# Nanobody substitutions at a helical surface of Rhodococcus FlgN

The target is the flagellar protein FlgN from Rhodococcus, or possibly one domain of it. The site is mostly helical, with hydrophobic side chains set among charged and polar ones. All structures and outcomes here, whether gains, losses or no change, are computational predictions rather than experimental measurements.

Target sequence: MNTNTSALSDQIRAVHQLVRTQLQILEIRHERSSHPMAKQQIAADIRYLSERCDALERILHSHTTSAKSSSSRAARLSDCIATIAGSADRRSVAALEHVLADQLADRVRTLESLAIALGDRPLQQWARGIHAVGAA

Starting nanobody sequence: QVQLQESGGGLVQPGGSLRLSCAASGSISDLIAMGWYRQPPGKQREWVATIGVSGKTLYADSVKGRFAISRDNAKNTVYLQMNDLKPEDTAVYYCNAYTLDGVSWGQGTQVTVSS

The predicted pose of the binder on its target:
Amino acid sequence: MNTNTSALSDQIRAVHQLVRTQLQILEIRHERSSHPMAKQQIAADIRYLSERCDALERILHSHTTSAKSSSSRAARLSDCIATIAGSADRRSVAALEHVLADQLADRVRTLESLAIALGDRPLQQWARGIHAVGAA
Amino acid sequence: QVQLQESGGGLVQPGGSLRLSCAASGSISDLIAMGWYRQPPGKQREWVATIGVSGKTLYADSVKGRFAISRDNAKNTVYLQMNDLKPEDTAVYYCNAYTLDGVSWGQGTQVTVSS
């Protein structure tokens, strides 16, 4: 296994983790929102990001020899964030969403660069097509 | 797993200053952000400040302009400079770290603002 293949798999896992974490925050905000228009927008963001997450999971499985365990660690950050987001401290959730969006953008750039270098067109297209969602 | 070591708490008069430190060690390569929360006596833990690995900083309204969070990348240490301290800033201050593997918390350090 060469270092470029391992580095790509690591970046796919990191991006997958961040997308799953954003989904968890959106699901909590949807549950807690009482405003019908905001609730509908959050539901649309969940549908969009879920489809993006599913597509990335298929790509991730094609890059690992142990594909069945690819998402096992993703739940820990999202579980901790669900605990924090379930509190009354909406400002801390918004701050974390902002930092997560920053981190996702950086890692998607790295992922795209690796995908180009390795000739992985499906991953390159995925990276170009993803955009941020969330509160702003 | 990230381990956090806090220091810098104490007793200070109103209007005074304190600087909290939080050193991170362990699995820091997947670090997303670090920050500070506080738990005032008889109240729930509340968010104070967050710094992302890119250096972006965010603050609760109650501390904006008085507190400054910063990070020393060489030492993997986050600081909370607390100026113009008020009695309502009295709390146990907790450092935390967000990684792709989860959230780690420090043990807490007591800050008491009393005349």

Numbering runs sequentially along each chain, without an antibody scheme. Initially, the nanobody's CDR1 meets target Leu100 and Gln103, CDR2 meets target Ala95, His98 and Asp102, and CDR3 reaches target Ala14, Gln17, Leu18, Leu77, Cys80 and Leu96. Framework residues lie against target Asp89 to Ala95. Each mutant is compared with the working design, the best so far. Residues belong to the nanobody unless identified as the target's.

## 1. I32W, V53T, L58Y

Ile32 (CDR1) rests against target Leu100 and Gln103. In CDR2, Val53 grazes target Gln103, and Leu58 contacts target Ala95 and His98.

The mutant scores above the starting nanobody and becomes the working design. Trp32 adds target Leu18, Leu96 and Val99, Thr53 hydrogen-bonds to target Gln103, and Tyr58 adds target Val99. Wider hydrophobic coverage and the new bond plausibly outweigh losses elsewhere, including Ser54's hydrogen bond to target Asp102.

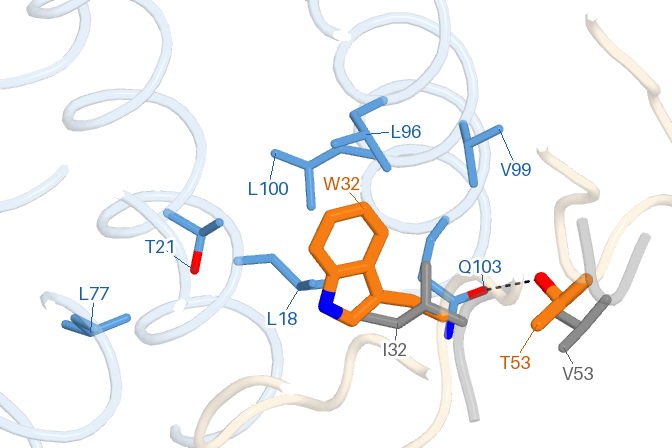
I32W and V53T near target Leu18, Leu96, Val99, Leu100 and Gln103, with old side chains gray, new ones orange and target residues blue. Dashes in these pictures mark polar contacts in a single prediction; some don't hold up in repeat predictions, and the text doesn't count them.

## 2. W32L, M34E, Y58F

Trp32 spans the target's hydrophobic patch, Met34 (CDR1) has no stable partner, and Tyr58 covers target Ala95, His98 and Val99.

The combination is predicted to be neutral and is not adopted. Leu32 gives up target Leu96 and Val99, but Ala33 picks up the latter, perhaps compensating. Glu34 finds no lasting contact. Phe58 keeps the tyrosine's partners, suggesting that the hydroxyl is dispensable.

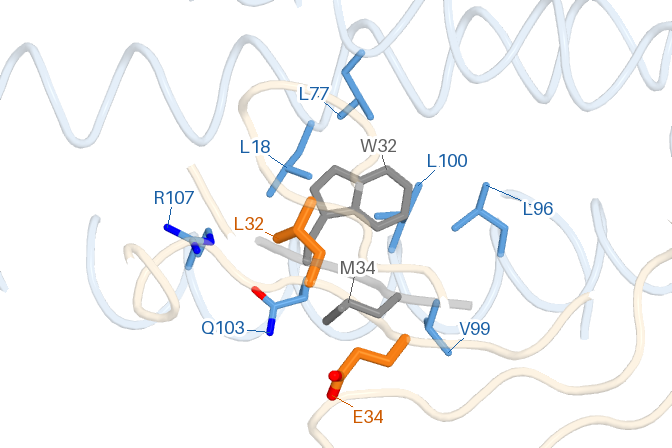
W32L and M34E with target Leu18, Leu96, Val99, Leu100 and Gln103.

## 3. Y58F, Y59W, Y98F

Tyr58 lies over target Ala95, His98 and Val99, Tyr59 (CDR2) brushes target Arg91, and Tyr98 (CDR3) meets target Thr83 and Leu96.

These substitutions are expected to help, and all are carried forward. Phe58 holds the same contacts, Trp59 makes no persistent one, and Phe98 adds target Ile84. Ser54 regains its bond to target Asp102. Removing a hydroxyl may suit the largely nonpolar surroundings of position 98, although that change is not isolated.

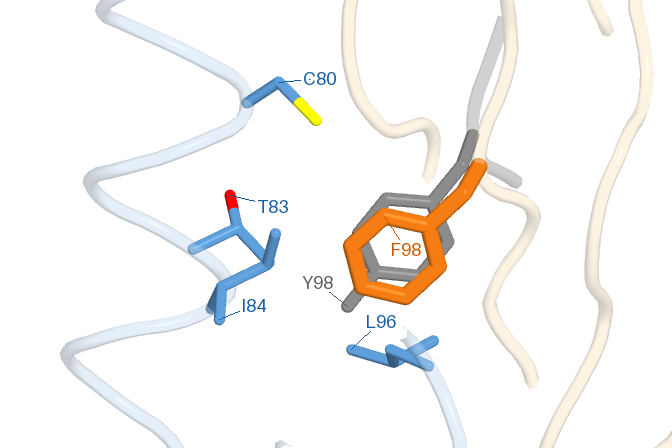
Y98F beside target Cys80, Thr83, Ile84 and Leu96.

## 4. F58Y, F98L, V103R

Phe58 covers target Ala95, His98 and Val99. In CDR3, Phe98 contacts target Thr83, Ile84 and Leu96, while Val103 touches target Thr83.

The mutant scores far below the working design, and no reliable binding arrangement emerges. Tyr58 has already been accommodated, which points tentatively to the CDR3 changes or to this particular combination.

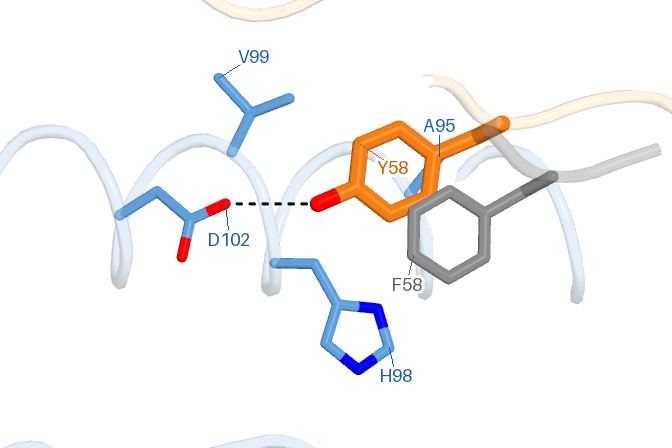
F58Y with target Ala95, His98, Val99 and Asp102.

## 5. S54N, F58Y, F98L

Ser54 (CDR2) hydrogen-bonds to target Asp102. Phe58 sits beside target His98, and Phe98 lies against target Thr83, Ile84 and Leu96.

The set is predicted to be strongly deleterious. Asn54 preserves the bond, but Tyr58 loses target Val99, and Leu98 trades the ring's partners for target Ile81. Trp32 also leaves target Leu96, and Ser29 loses its backbone bond to target Arg107. The cost may lie in this spread of disturbed contacts.

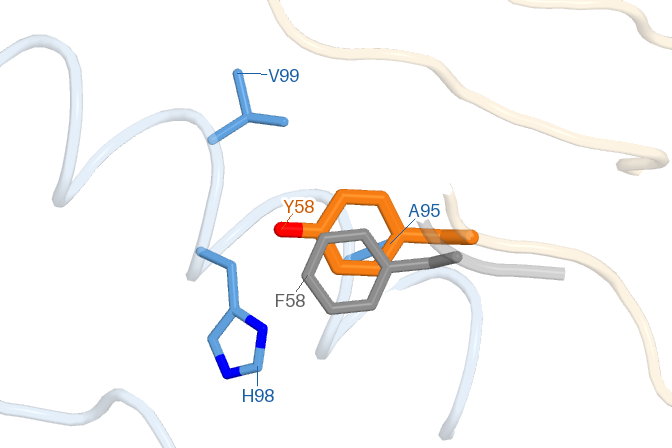
F58Y near target Ala95, His98 and Val99.

## 6. L31Y, G52R, F98I

Leu31 (CDR1) only skims target Gln103, as Gly52 (CDR2) does target Val99. Phe98 contacts target Thr83, Ile84 and Leu96.

Together the changes are expected to hurt badly, and the nanobody cannot be placed with confidence. One possibility is crowding, since arginine adds bulk and charge where glycine approaches a nonpolar side chain.

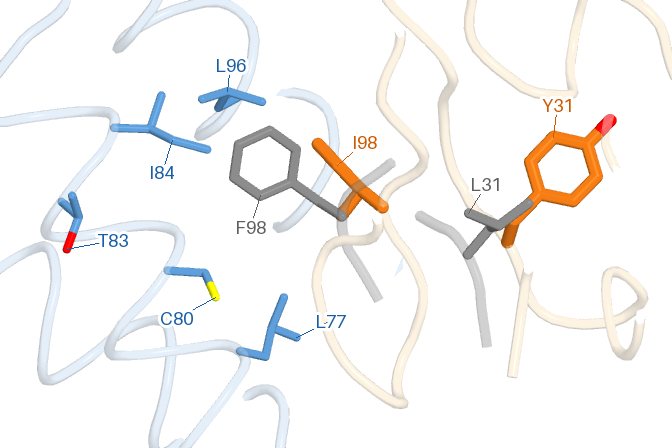
F98I and L31Y with target Leu77, Cys80, Thr83, Ile84 and Leu96.

## 7. S54N, F98L, V103R

Ser54 bonds to target Asp102, while Phe98 and Val103 share target Thr83, the ring also reaching target Ile84 and Leu96.

This mutant also scores far below the working design, with no dependable pose to explain why. It shares F98L and V103R with mutant 4, but neither tests that pair alone.

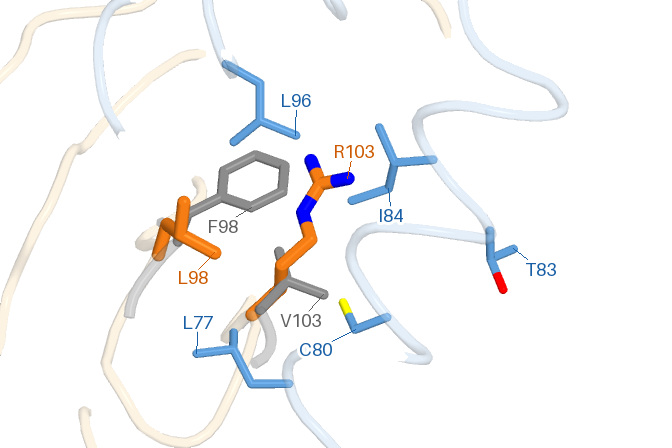
F98L and V103R near target Leu77, Cys80, Thr83, Ile84 and Leu96.

## 8. L31F, W32L, V103I

Leu31 brushes target Gln103, and Val103 meets target Thr83. Trp32 covers target Leu18, Thr21, Leu96, Val99, Leu100 and Gln103.

The predicted effect is strongly deleterious. Phe31 remains peripheral, Leu32 retains only target Leu18 and Gln103, and Ile103 moves to target Cys80 and Ile84. Phe58 loses target Val99. Thinner hydrophobic coverage may contribute, but W32L was tolerated in mutant 2, so its effect seems to depend on context.

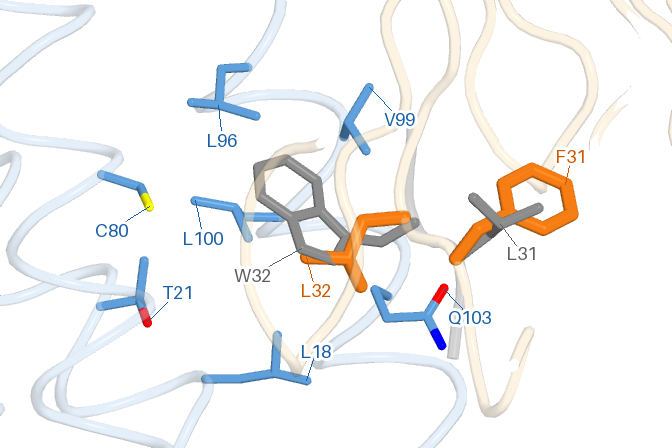
W32L and L31F with target Leu18, Thr21, Leu96, Val99, Leu100 and Gln103.

## 9. W32S, S54Y, F98W

Trp32 and Phe98 both touch target Leu96 within the hydrophobic patch, and Ser54 bonds to target Asp102.

The trio is expected to hurt severely and yields no trustworthy complex. Serine offers the patch little nonpolar surface, and the two enlarged side chains may not fit, but these explanations cannot be separated.

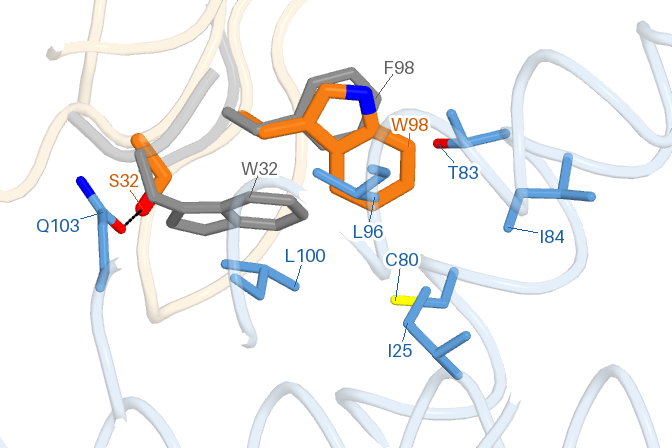
W32S and F98W near target Thr83, Ile84, Leu96, Leu100 and Gln103.

## 10. W32I, T53S, L100D

Trp32 covers the patch, and Thr53 bonds to target Gln103. The nanobody's Leu100 (CDR3) contacts target Ala14 and Leu18, with a backbone hydrogen bond to target Gln17.

The mutant scores far below the working design, and its placement is uncertain. Aspartate is a plausible cause, because burying a carboxylate against alanine and leucine is costly.

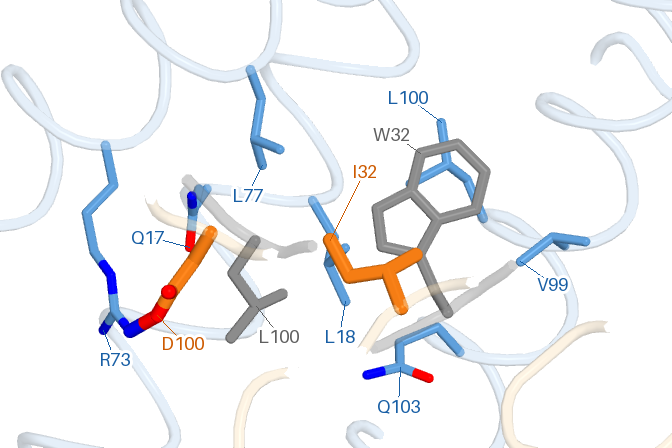
W32I and L100D with target Gln17, Leu18, Val99, Leu100 and Gln103.

## 11. G52F, K56H, G102S

Gly52 grazes target Val99. Lys56 (CDR2) forms a hydrogen bond with target His98 and a salt bridge with target Asp102. Gly102 (CDR3) lightly touches target Arg76 and Cys80.

A strongly deleterious effect is predicted, and the nanobody shifts. Phe52 meets target Leu96 and Val99, His56 exchanges the lysine's polar interactions for contact with target Val99, and Ser102 has no stable partner. The added ring may displace CDR2 while the histidine fails to anchor it.

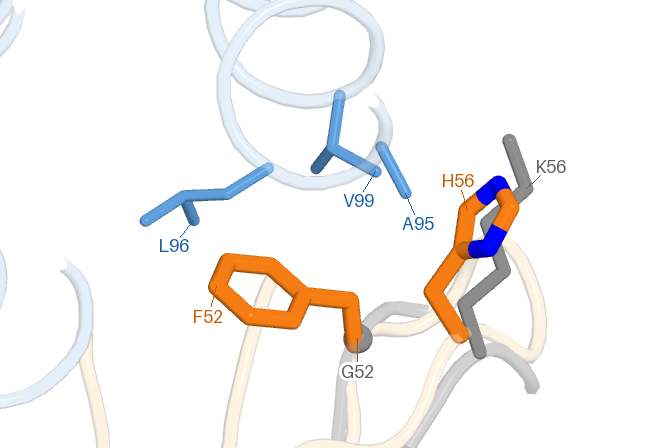
K56H and G52F near target Ala95, Leu96 and Val99, with the previous nanobody superimposed on the mutant's pose.

## 12. W32I, F58V, F98L

Trp32 spans the patch, Phe58 covers target Ala95, His98 and Val99, and Phe98 meets target Thr83, Ile84 and Leu96.

Shrinking all three is expected to hurt greatly. Ile32 keeps target Leu100 and Gln103, Val58 keeps only target Ala95, and Leu98 moves to target Leu77 and Ile81. A new salt bridge from Asp30 to target Arg73 apparently cannot offset the combined loss of packing.

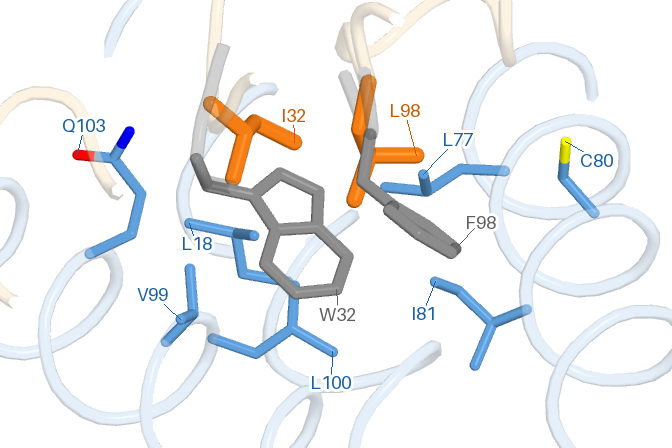
W32I and F98L with target Leu77, Ile81, Val99, Leu100 and Gln103.

## 13. W32I, F98L, V103R

Trp32 reaches across the patch from target Leu18 to Gln103. Phe98 contacts target Thr83, Ile84 and Leu96, and Val103 contacts target Thr83.

The combination is predicted to be beneficial and becomes the working design. Ile32 meets target Val99, Leu100 and Gln103, and Leu98 makes only glancing contacts. Arg103 lies against target Cys80 and Ile84, presumably through its aliphatic stem. Asp30 gains a salt bridge with target Arg73, which Asp101 now also touches.

Mutants 4 and 7 contain the same CDR3 pair but keep Trp32 and alter CDR2, whereas mutant 12 lacks Arg103 and shortens position 58. The substitutions therefore appear interdependent, perhaps letting the loops settle closer to the target's arginines.

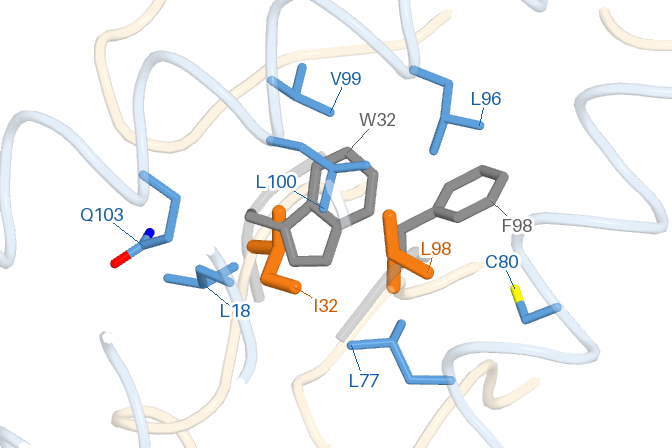
W32I and F98L near target Leu77, Cys80, Leu96, Val99, Leu100 and Gln103.

## 14. D30S, L98T, D101S

Asp30 (CDR1) pairs with target Arg73. Asp101 (CDR3) forms salt bridges with target Arg73 and Arg76, plus a backbone bond to the latter. Leu98 skims the hydrophobic patch.

The mutant scores far below the working design. Ser30, Thr98 and Ser101 make only faint contacts, and the nanobody's Leu100 loses its backbone bond to target Gln17. Removing both negative charges from this basic region is the likeliest reason.

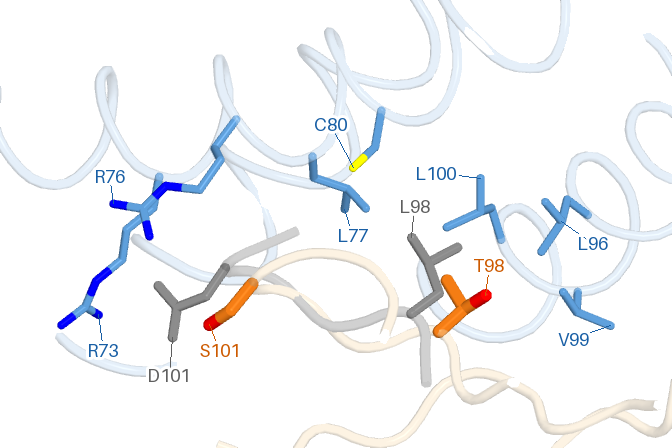
D101S and L98T with target Arg73, Arg76, Leu77, Cys80 and Leu96.

## 15. F58L, L100I, D101E

Phe58 contacts target Ala95 and His98, the nanobody's Leu100 contacts target Ala14, Gln17 and Leu18, and Asp101 engages target Arg73 and Arg76.

Although conservative, the changes are predicted to be highly deleterious, leaving no credible pose. Charge and hydrophobic character are preserved, so side-chain length or branching may matter at one or more of these positions.

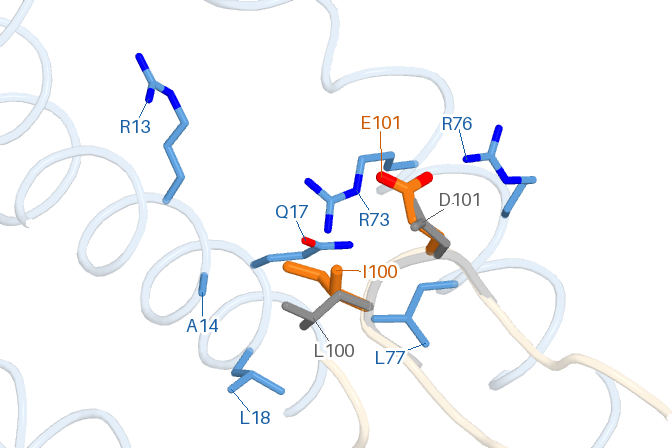
L100I and D101E near target Ala14, Gln17, Leu18, Arg73 and Arg76, with the mutant superimposed on the working design's pose.

## 16. D30Y, W59Y, L98I

Asp30 pairs with target Arg73, Trp59 brushes target Arg91, and Leu98 loosely borders the patch.

These substitutions are expected to hurt and are not kept. Tyr30 trades the salt bridge for contact with target Ala14, Tyr59 stays marginal, and Ile98 meets target Cys80. Ile32 gains target Leu18 but loses target Gln103. As in mutant 14, the missing charge at position 30 may contribute.

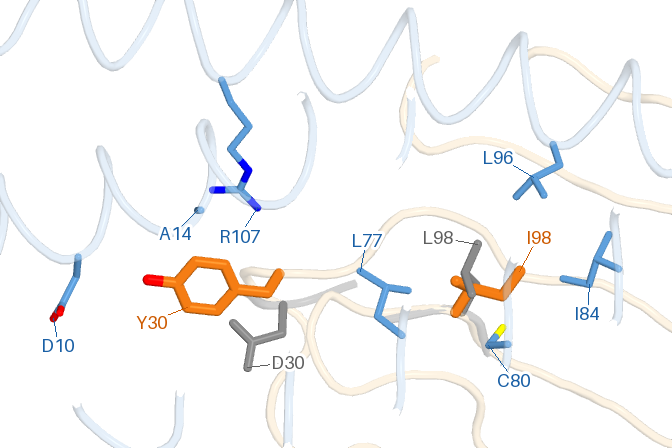
L98I and D30Y with target Ala14, Leu77, Cys80, Ile84 and Leu96.

## 17. L31N, G52D, G102M

Leu31 makes a backbone hydrogen bond to target Gln103. Gly52 lies close to target Val99, and Gly102 to target Arg76, Leu77 and Cys80.

The mutant scores far below the working design, without a well-defined pose. Either glycine may occupy a space too tight for a side chain, and Asp52 could also repel target Asp102.

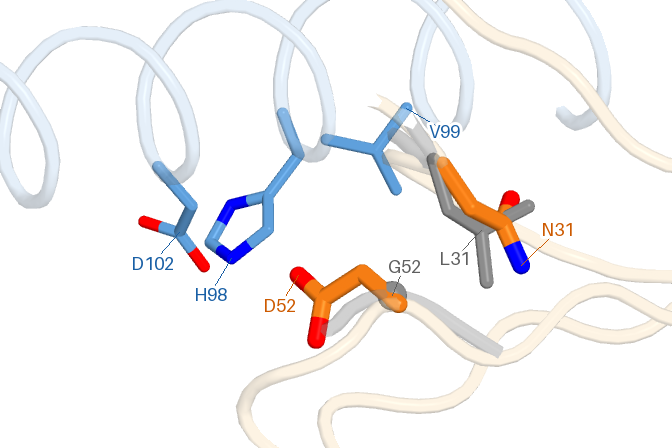
G52D and L31N with target His98, Val99 and Asp102, the mutant being superimposed on the working design's pose.

## What the predictions favor against FlgN

The best design is mutant 13, which scores far above the starting nanobody and has a confidently modelled interface. It carries V53T, L58F, Y59W, Y98L and V103R, with position 32 restored to isoleucine.

Final sequence: QVQLQESGGGLVQPGGSLRLSCAASGSISDLIAMGWYRQPPGKQREWVATIGTSGKTFWADSVKGRFAISRDNAKNTVYLQMNDLKPEDTAVYYCNALTLDGRSWGQGTQVTVSS

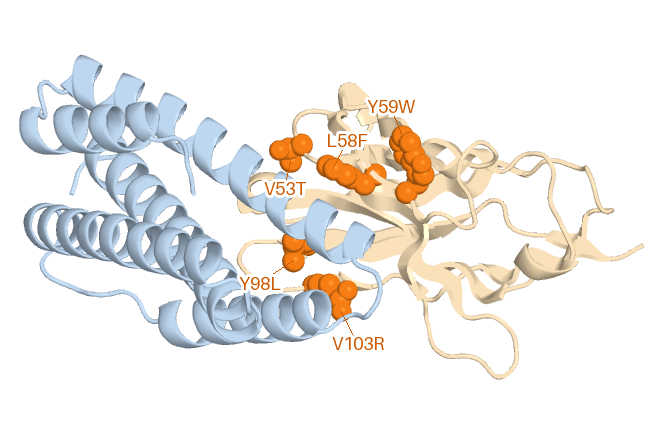
The final complex, with the target pale blue, the nanobody pale orange and side chains that differ from the start as orange spheres.

The predictions favor a hydrophobic center with polar anchors around it. Position 32 suits a nonpolar side chain against target Val99 and Leu100, with the best size depending on the rest of the design. An aromatic ring at 58 covers target Ala95 and His98, and leucine at 100 fits target Ala14, Gln17 and Leu18. Leu98 and Arg103, the latter lying along target Cys80 and Ile84, are favored only in the combination that includes Ile32 and Phe58.

Around this center, the models favor aspartates at 30 and 101 facing the target's Arg73 and Arg76 region, and small hydroxyl-bearing residues at 53 and 54 for target Gln103 and Asp102. Lys56 stays beside target His98, while framework Trp47 and Asp61 hold the region around target Arg91 throughout the improved designs.

The predictions argue against replacing Gly52 or Gly102, removing the acidic anchors, shortening Phe58, or putting polar residues at nanobody positions 32 or 100. Because every mutant combines substitutions, each of these preferences remains an inference.